The surface this antibody covers is mostly beta strand, with adjoining loops and a little helix, and it mixes aromatic and aliphatic side chains with lysines. It belongs to a cytoplasmic cystatin from Acari, the mites and ticks.

Here is the target: MFASQVRPEVESRAGKTFAEFTPLKYKTQLVNGVNYFIKVRVGADQHIHIRAHKAFSGEVTFSAHQEDKSLEDEIVHFQ

And here is the starting antibody Fv: VH: EVQLVESGGGVVQPGRSLRLSCAASGFTFSKSLMHWVRQAPGKGPEWVAVIAESAKNKHSADSVKGRFTISRDNSFNTLYLQMNSLGPEDTAVYYCARPTENPGGLTDTDNLDFWGQGTLVTVSS VL: QSVLTQPPSVSGAPGQRVTISCTGSSSNNFFFFFFHWYQQLPGRAPKLLIFDDDERPSGVPDRFSGSKSGTSASLAITGLQTEDEAYYYCQSYDDSLDERVFGGGTKVTVL

The two are predicted to dock like this:
């Protein structure tokens, strides 16, 4: 799953190493390529949302993340 | 009431082209992504293409890439599928479909909450 | 090739429970996205039955339920009724191809 490809950059930008990095749910946005908005479990009851762009060529770029998400938080657009 | 009505299907020889139309009503077409999905006789559905609200962003399945083009005219609430270089493998009922509206500002979902009744395309010699 | 595998058929008597599995074909590279379920009555277009793994659209009876565990999803029908005889399809997303993908379908027969 390509979410794992961006884990090093997410950890770098968050300034921490996560205990786990388990994608649970996602939403997409059609652009020139696809923006993926992904709920990721990073520890016991600990979640983040990440945004990554995948070009139709296959190149994946980490864009942004939100920390301190619950399992129940809806995935919504963010910059 | 939401309505999606496909037209333009028919029997064609291999190598020929067809253009399908989908007339939409009962919702704000210009604010919705739109999809084409096809279903060969006796088979499960196969996703074909998606187009964004503005018509600039679109994506098609590898099986039809380069041969089929999805487009839309928001002034006439109409979705199109231009199908070129048709082969027997393209024989199917073609549905237009819309995704569930996604609360929270995201405009794309993977599920399809309304489908038309379909138009049959048969490619045979 | 379908990446989602469903049993070709299941059956049950009226009032019983049946379940339909939907399993990703690549066990090591799970395409772990939302699963959606569609009901297709004979001669009709598919109808959305369950979305986002376990959510029911308005108007779908609560005897239909969905769940997901790892790379597999399941649709359950309790209180089986004769009008439930139909084909059922799961659908998810393949992030390698950026495509929506459907299972091959399961025919539910009410005995």
């Amino acid at each position: 799953m390509f979410a794992s490809q961006v884990r090093p950059e997410v950890e770098s930008r968050a300034g921490k190493t996560f205990a786990e990095f388990t994608p649970l749910k996602y939403k997409t946005q059609l652009v020139n390529g696809v923006n993926y908005f992904i709920k990721v479990r990073v520890g016991a009851d600990q979640h983040i949302h990440i945004r990554a762009h995948k070009a139709f060529s296959g190149e994946v770029t980490f864009s942004a993340h939100q920390e301190d998400k619950s399992l129940e938080d809806e995935i919504v657009h963010f910059q | 009431e939401v309505q999606l009505v496909e037209s333009g299907g028919g029997v064609v020889q291999p190598g020929r082209s067809l253009r399908l139309s989908c007339a939409a009503s009962g919702f704000t077409f210009s604010k919705s992504l739109m999809h084409w999905v096809r279903q060969a006789p006796g088979k499960g559905p196969e996703w074909v293409a998606v187009i964004a609200e503005s018509a600039k962003n679109k994506h098609s399945a590898d099986s039809v890439k380069g041969r089929f083009t999805i487009s839309r005219d928001n002034s006439f609430n109409t979705l199109y599928l231009q199908m070129n270089s048709l082969g027997p493998e393209d024989t199917a009922v073609y549905y237009c479909a819309r995704p569930t509206e996604n609360p929270g500002g995201l405009t794309d979902t993977d599920n399809l909450d309304f489908w038309g009744q379909g138009t049959l395309v048969t490619v045979s010699s | 090739q379908s990446v989602l595998t469903q049993p070709p058929s299941v059956s049950g008597a009226p009032g019983q429970r049946v379940t339909i599995s939907c399993t990703g074909s690549s066990s090591n590279n799970f395409f772990f996205f939302f699963f959606h379920w569609y009901q297709q009555l004979p001669g009709r277009a598919p109808k959305l039955l369950i979305f986002d793994d376990d959510e029911r659209p308005s108007g779908v009876p609560d005897r239909f339920s969905g769940s997901k565990s790892g790379t597999s999803a399941s649709l359950a029908i309790t209180g089986l009724q004769t009008e439930d005889e139909a084909y059922y399809y799961c659908q998810s997303y393949d992030d390698s191809l950026d495509e929506r993908v459907f299972g091959g379908g399961t025919k539910v027969t009410v005995l």

Every structure and outcome that follows is a computational prediction, not a measurement. Numbering is sequential along each chain; residues marked heavy or light are the antibody's, and all others are the target's. Each design is compared with the parent sequence, the best so far.

We begin with heavy glycine 104 to alanine and light phenylalanine 33 to leucine, and predicted affinity decreases sharply. Light Phe33 lies against target Met1, Tyr26 and Tyr36, while heavy Gly104 grazes Val76 and His77. The variant cannot be placed reliably, and either swap could be responsible.

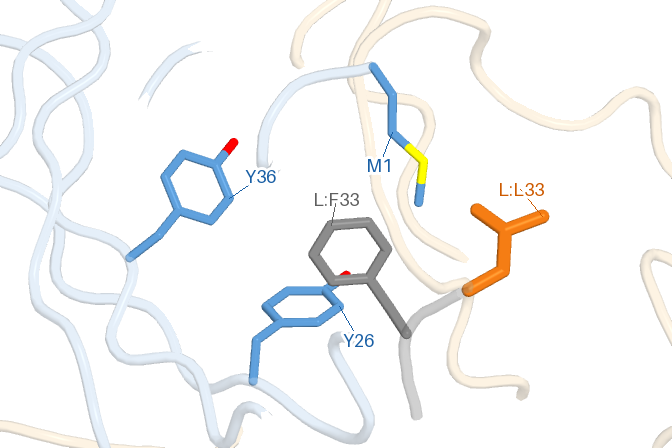
Light phenylalanine 33 to leucine, with the old side chain gray, the new one orange, and target Met1, Tyr26 and Tyr36 blue. Throughout, dashed lines are the polar contacts of just the one model drawn; the text goes by what most predictions agree on, which may be fewer bonds.

Heavy threonine 107 to lysine with light aspartate 98 to asparagine underperforms badly in silico, leaving no dependable pose. Asparagine cannot keep the aspartate's salt bridge to target Lys54, and the added lysine may suit a lysine-bearing surface poorly.

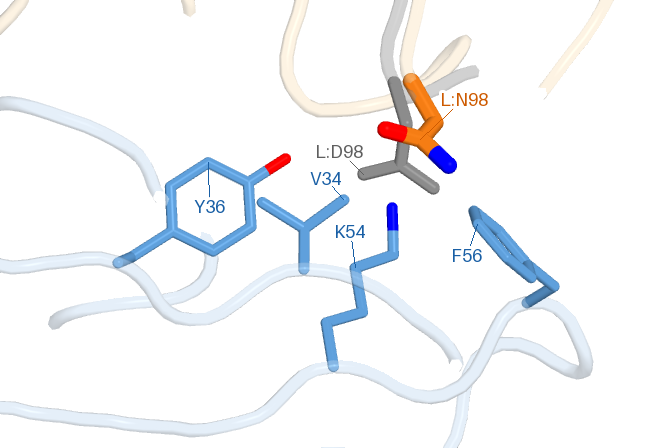
Light aspartate 98 to asparagine, overlaid on the parent pose near target Tyr36 and Lys54.

Light tyrosine 93 to arginine is predicted to improve binding and is carried forward. Arginine keeps the hydrogen bond and packing with target Tyr36 but gives up Tyr26. The benefit may lie elsewhere, as heavy Thr107 reaches His77 and heavy Asp108 trades packing for a backbone hydrogen bond to Thr28.

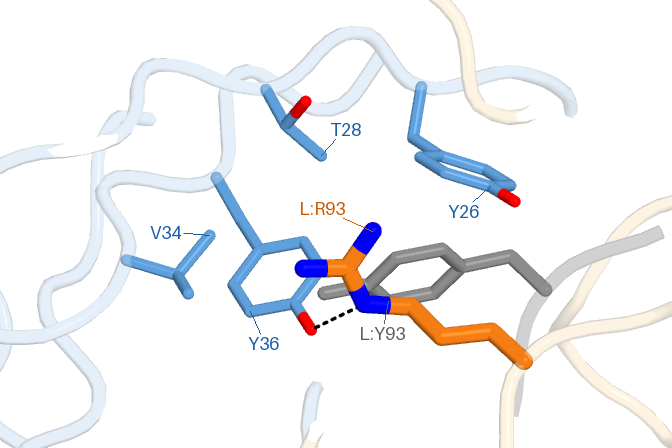
Light tyrosine 93 to arginine, beside target Tyr26 and Tyr36.

With light aspartate 95 to serine, predicted affinity decreases. The backbone hydrogen bond to target Lys54 survives but the salt bridge goes, suggesting that the negative charge matters.

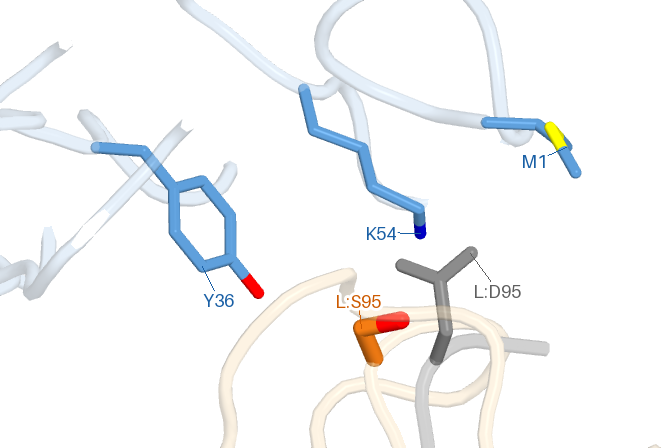
Light aspartate 95 to serine, near target Lys54.

Pairing heavy threonine 107 to valine with light phenylalanine 32 to proline is predicted to impair binding. Valine keeps threonine's contacts with target Lys27, Phe37 and His77. Proline holds Pro23 but loses Tyr26 and Ile38, making it the likelier cause.

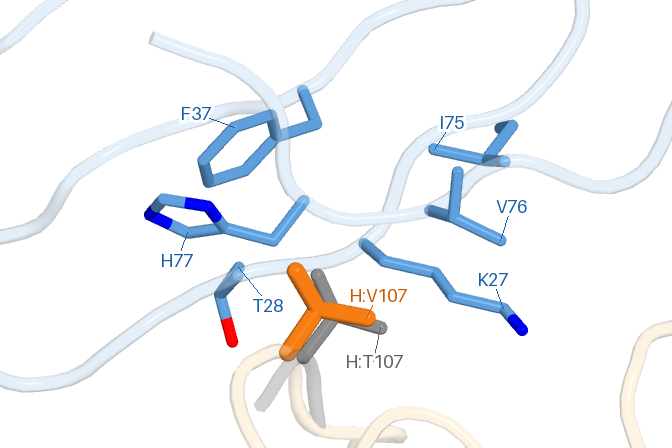
Heavy threonine 107 to valine, among target Lys27, Phe37 and His77.

Now take heavy alanine 55 to proline, light phenylalanine 34 to methionine, light arginine 93 to tyrosine and light aspartate 98 to phenylalanine. This design outperforms in silico and becomes the parent sequence. Light Asp98 by now touches only target Phe56, whereas phenylalanine spans Val34, Lys54 and Phe56. Light positions 34 and 93 keep their partners, and heavy 55 has no stable contact either way. The new ring is a plausible explanation, though it is not tested alone.

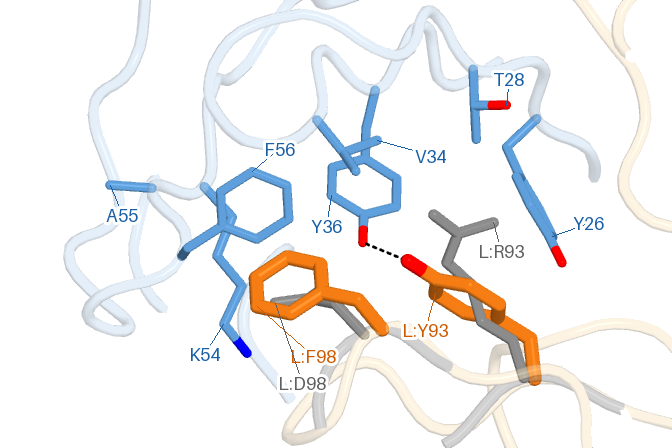
Light aspartate 98 to phenylalanine and arginine 93 to tyrosine, with target Val34, Tyr36, Lys54 and Phe56.

Heavy threonine 109 to serine plus light serine 96 to asparagine leaves predicted affinity about the same, and neither is kept. Looser packing on target Lys27 may offset the asparagine's new hydrogen bond to Lys54, or both may matter little.

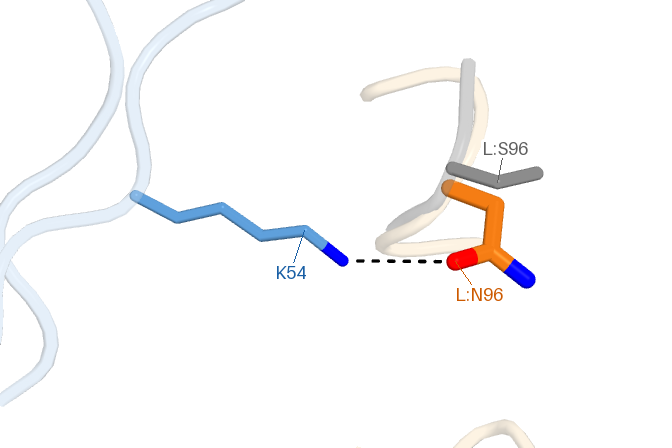
Light serine 96 to asparagine, beside target Lys54.

On swapping light phenylalanine 98 to leucine, predicted affinity decreases steeply. Leucine still reaches target Val34, Lys54 and Phe56, so the partners alone do not explain it. A broad, flat ring may cover them better, and farther away heavy Asn102 loses its hydrogen bond to Lys27.

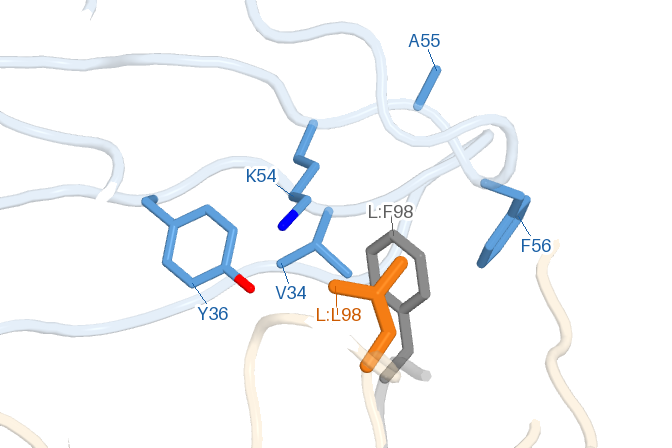
Light phenylalanine 98 to leucine, against target Val34, Lys54 and Phe56.

Combining light aspartate 52 to asparagine with light phenylalanine 98 to leucine underperforms in silico. Leucine again keeps the ring's partners, while heavy Leu106 replaces heavy Thr107 on target Lys27 and Phe37. Light 52 makes no lasting contact in either form, so the milder loss has no clear explanation.

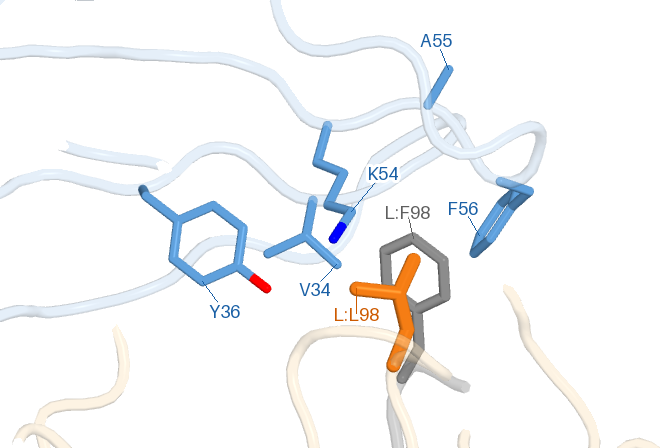
Light phenylalanine 98 to leucine in this pair, with target Val34, Lys54 and Phe56.

Next come heavy glutamate 53 to glutamine and heavy threonine 107 to valine. Predicted affinity increases, and both swaps join the parent sequence. Valine replaces a hydroxyl with a methyl and adds target Val76 to Lys27, Phe37 and His77, which seems to suit this largely nonpolar patch. Heavy 53 has no consistent partner before or after, but removing its charge could also contribute.

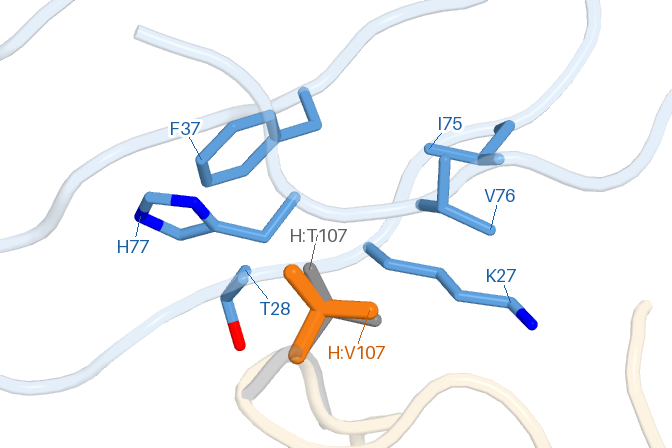
Heavy threonine 107 to valine, with target Lys27, Phe37, Val76 and His77.

Heavy histidine 59 to arginine with light phenylalanine 32 to threonine roughly ties in silico, so the parent sequence stands. Arginine rests on target Phe56 as histidine does. Threonine lets go of Pro23, a contact that appears dispensable here.

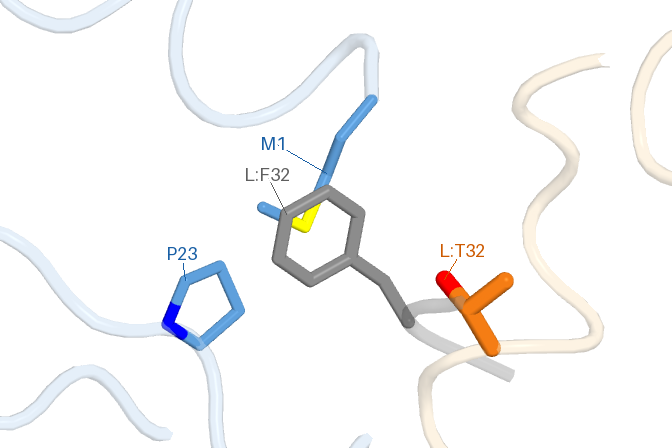
Light phenylalanine 32 to threonine, near target Met1 and Pro23.

Changing heavy glycine 104 to glutamine has little predicted effect on binding and is not retained. Unlike glycine, glutamine settles against target Val76 and His77 and hydrogen bonds to the His77 backbone. Heavy Asn102 meanwhile loses Lys27, perhaps cancelling the gain.

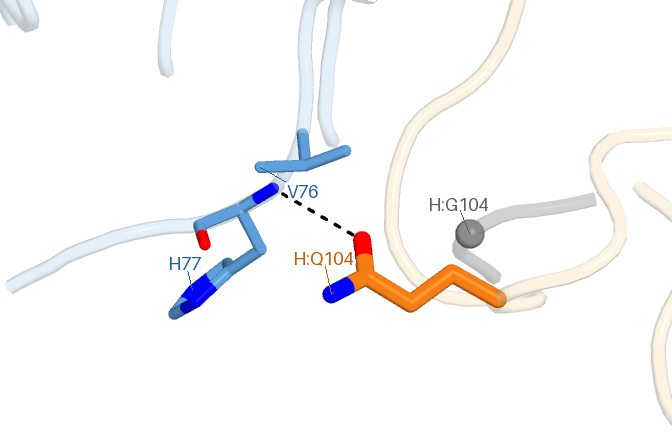
Heavy glycine 104 to glutamine, beside target Val76 and His77.

Together, heavy valine 107 to proline and light phenylalanine 98 to histidine are predicted to impair binding. Proline keeps valine's partners and adds target Ile75. The smaller, more polar histidine holds only Val34, and light Asp95 loses its backbone hydrogen bond to Lys54, so suspicion falls on the light chain.

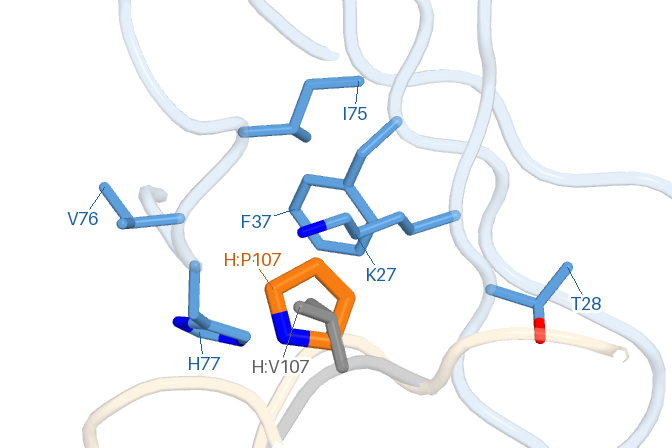
Heavy valine 107 to proline, among target Phe37, Ile75 and Val76.

Consider heavy leucine 33 to phenylalanine, heavy asparagine 102 to serine, light aspartate 95 to glutamate and light phenylalanine 98 to lysine. Predicted affinity decreases greatly, and no trustworthy complex emerges. These swaps alter partners of target Leu30, Lys27 and Lys54 at once. Repulsion between the new lysine and Lys54 is one possible cause.

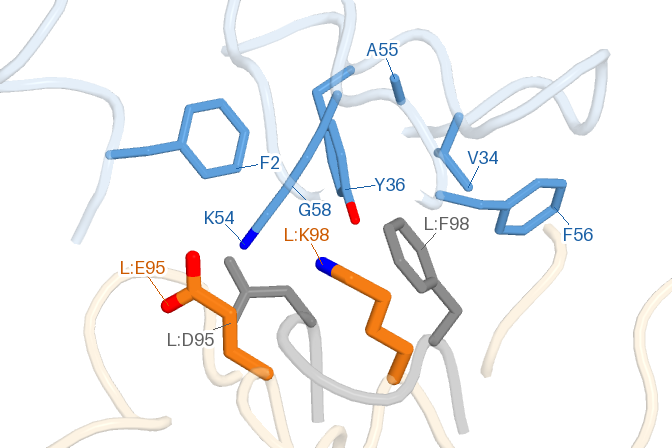
Light phenylalanine 98 to lysine and aspartate 95 to glutamate, overlaid on the parent pose near target Lys54 and Phe56.

With heavy valine 107 to isoleucine, predicted affinity is essentially unchanged, and valine stays. The longer side chain adds target Ile75 to the existing contacts, apparently without benefit.

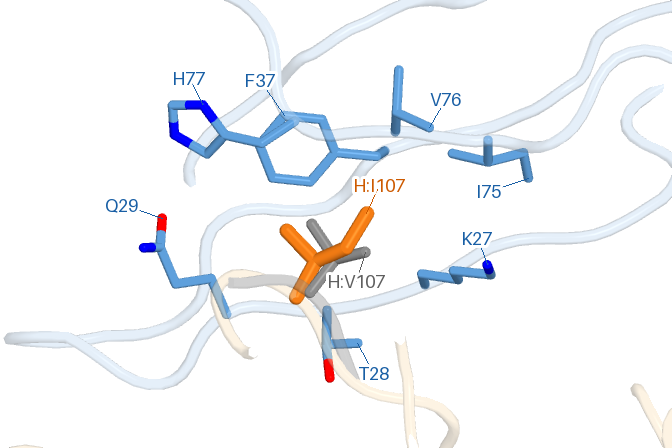
Heavy valine 107 to isoleucine, with target Phe37, Ile75 and Val76.

Heavy asparagine 57 to tyrosine alongside light methionine 34 to phenylalanine performs much like the parent sequence in silico and is set aside. Tyrosine extends from target Leu30 and Val31 to Asn32. Phenylalanine keeps Lys25 and Tyr26 and adds a backbone hydrogen bond to the latter. Both positions seem tolerant.

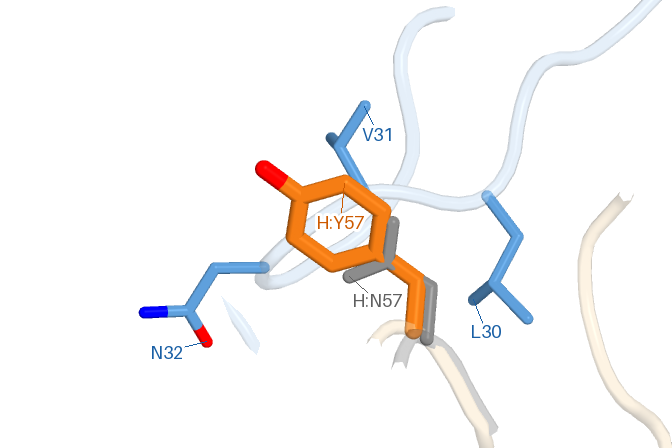
Heavy asparagine 57 to tyrosine, beside target Leu30, Val31 and Asn32.

A design carrying heavy leucine 33 to lysine, heavy valine 107 to proline, light phenylalanine 32 to isoleucine and light phenylalanine 98 to leucine underperforms in silico. Lysine trades packing on target Leu30 for a hydrogen bond to Thr28, and light Leu98 loses Lys54. Those losses may outweigh proline's added reach to Thr28 and Ile75, and isoleucine's to Tyr26.

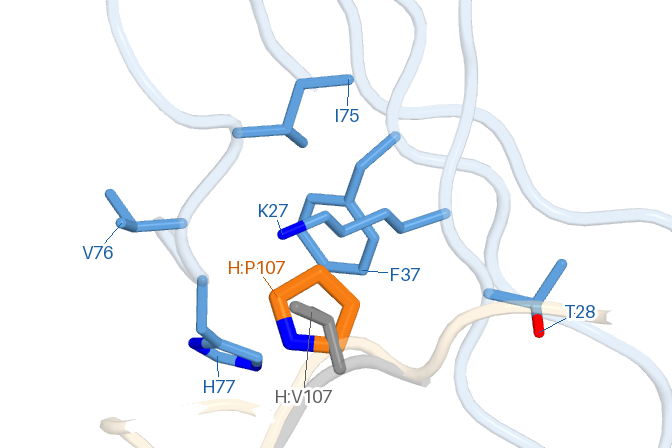
Heavy valine 107 to proline, near target Thr28, Phe37 and Ile75.

The best design overall therefore differs from the start by heavy Gln53, heavy Pro55, heavy Val107, light Met34 and light Phe98, with light 93 back at tyrosine. It far outperforms the start in silico, and its interface is confidently predicted.

Its sequence is: VH: EVQLVESGGGVVQPGRSLRLSCAASGFTFSKSLMHWVRQAPGKGPEWVAVIAQSPKNKHSADSVKGRFTISRDNSFNTLYLQMNSLGPEDTAVYYCARPTENPGGLVDTDNLDFWGQGTLVTVSS VL: QSVLTQPPSVSGAPGQRVTISCTGSSSNNFFFFMFHWYQQLPGRAPKLLIFDDDERPSGVPDRFSGSKSGTSASLAITGLQTEDEAYYYCQSYDDSLFERVFGGGTKVTVL

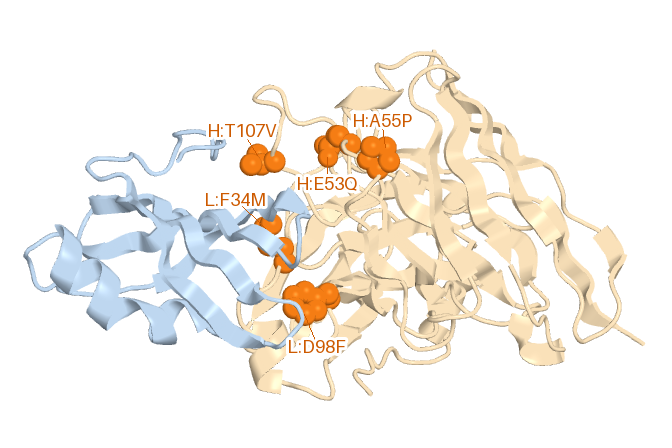
The whole final complex, with the target pale blue, the antibody pale orange and side chains changed from the start as orange spheres.

So what does this target want? The predictions favor phenylalanine at light 98, spread over target Val34, Lys54 and Phe56, with aspartate at light 95 pairing with Lys54. At heavy 107 they favor a branched nonpolar side chain, valine or isoleucine, against Lys27, Phe37, Val76 and His77.

Around these, the modelled interface keeps hydrogen bond partners at light 93 for target Tyr36, heavy 110 for Tyr26 and heavy 102 for Lys27. Heavy Leu33 covers Leu30, and methionine or phenylalanine at light 34 covers Lys25 and Tyr26.

The predictions argue against leucine at light 98 and serine at light 95 and, less certainly because other swaps accompany them, against histidine or lysine at light 98 and proline at light 32. Extra contacts at the rim bring little predicted gain, so the aromatic packing and the salt bridge around Lys54 are the features to preserve first.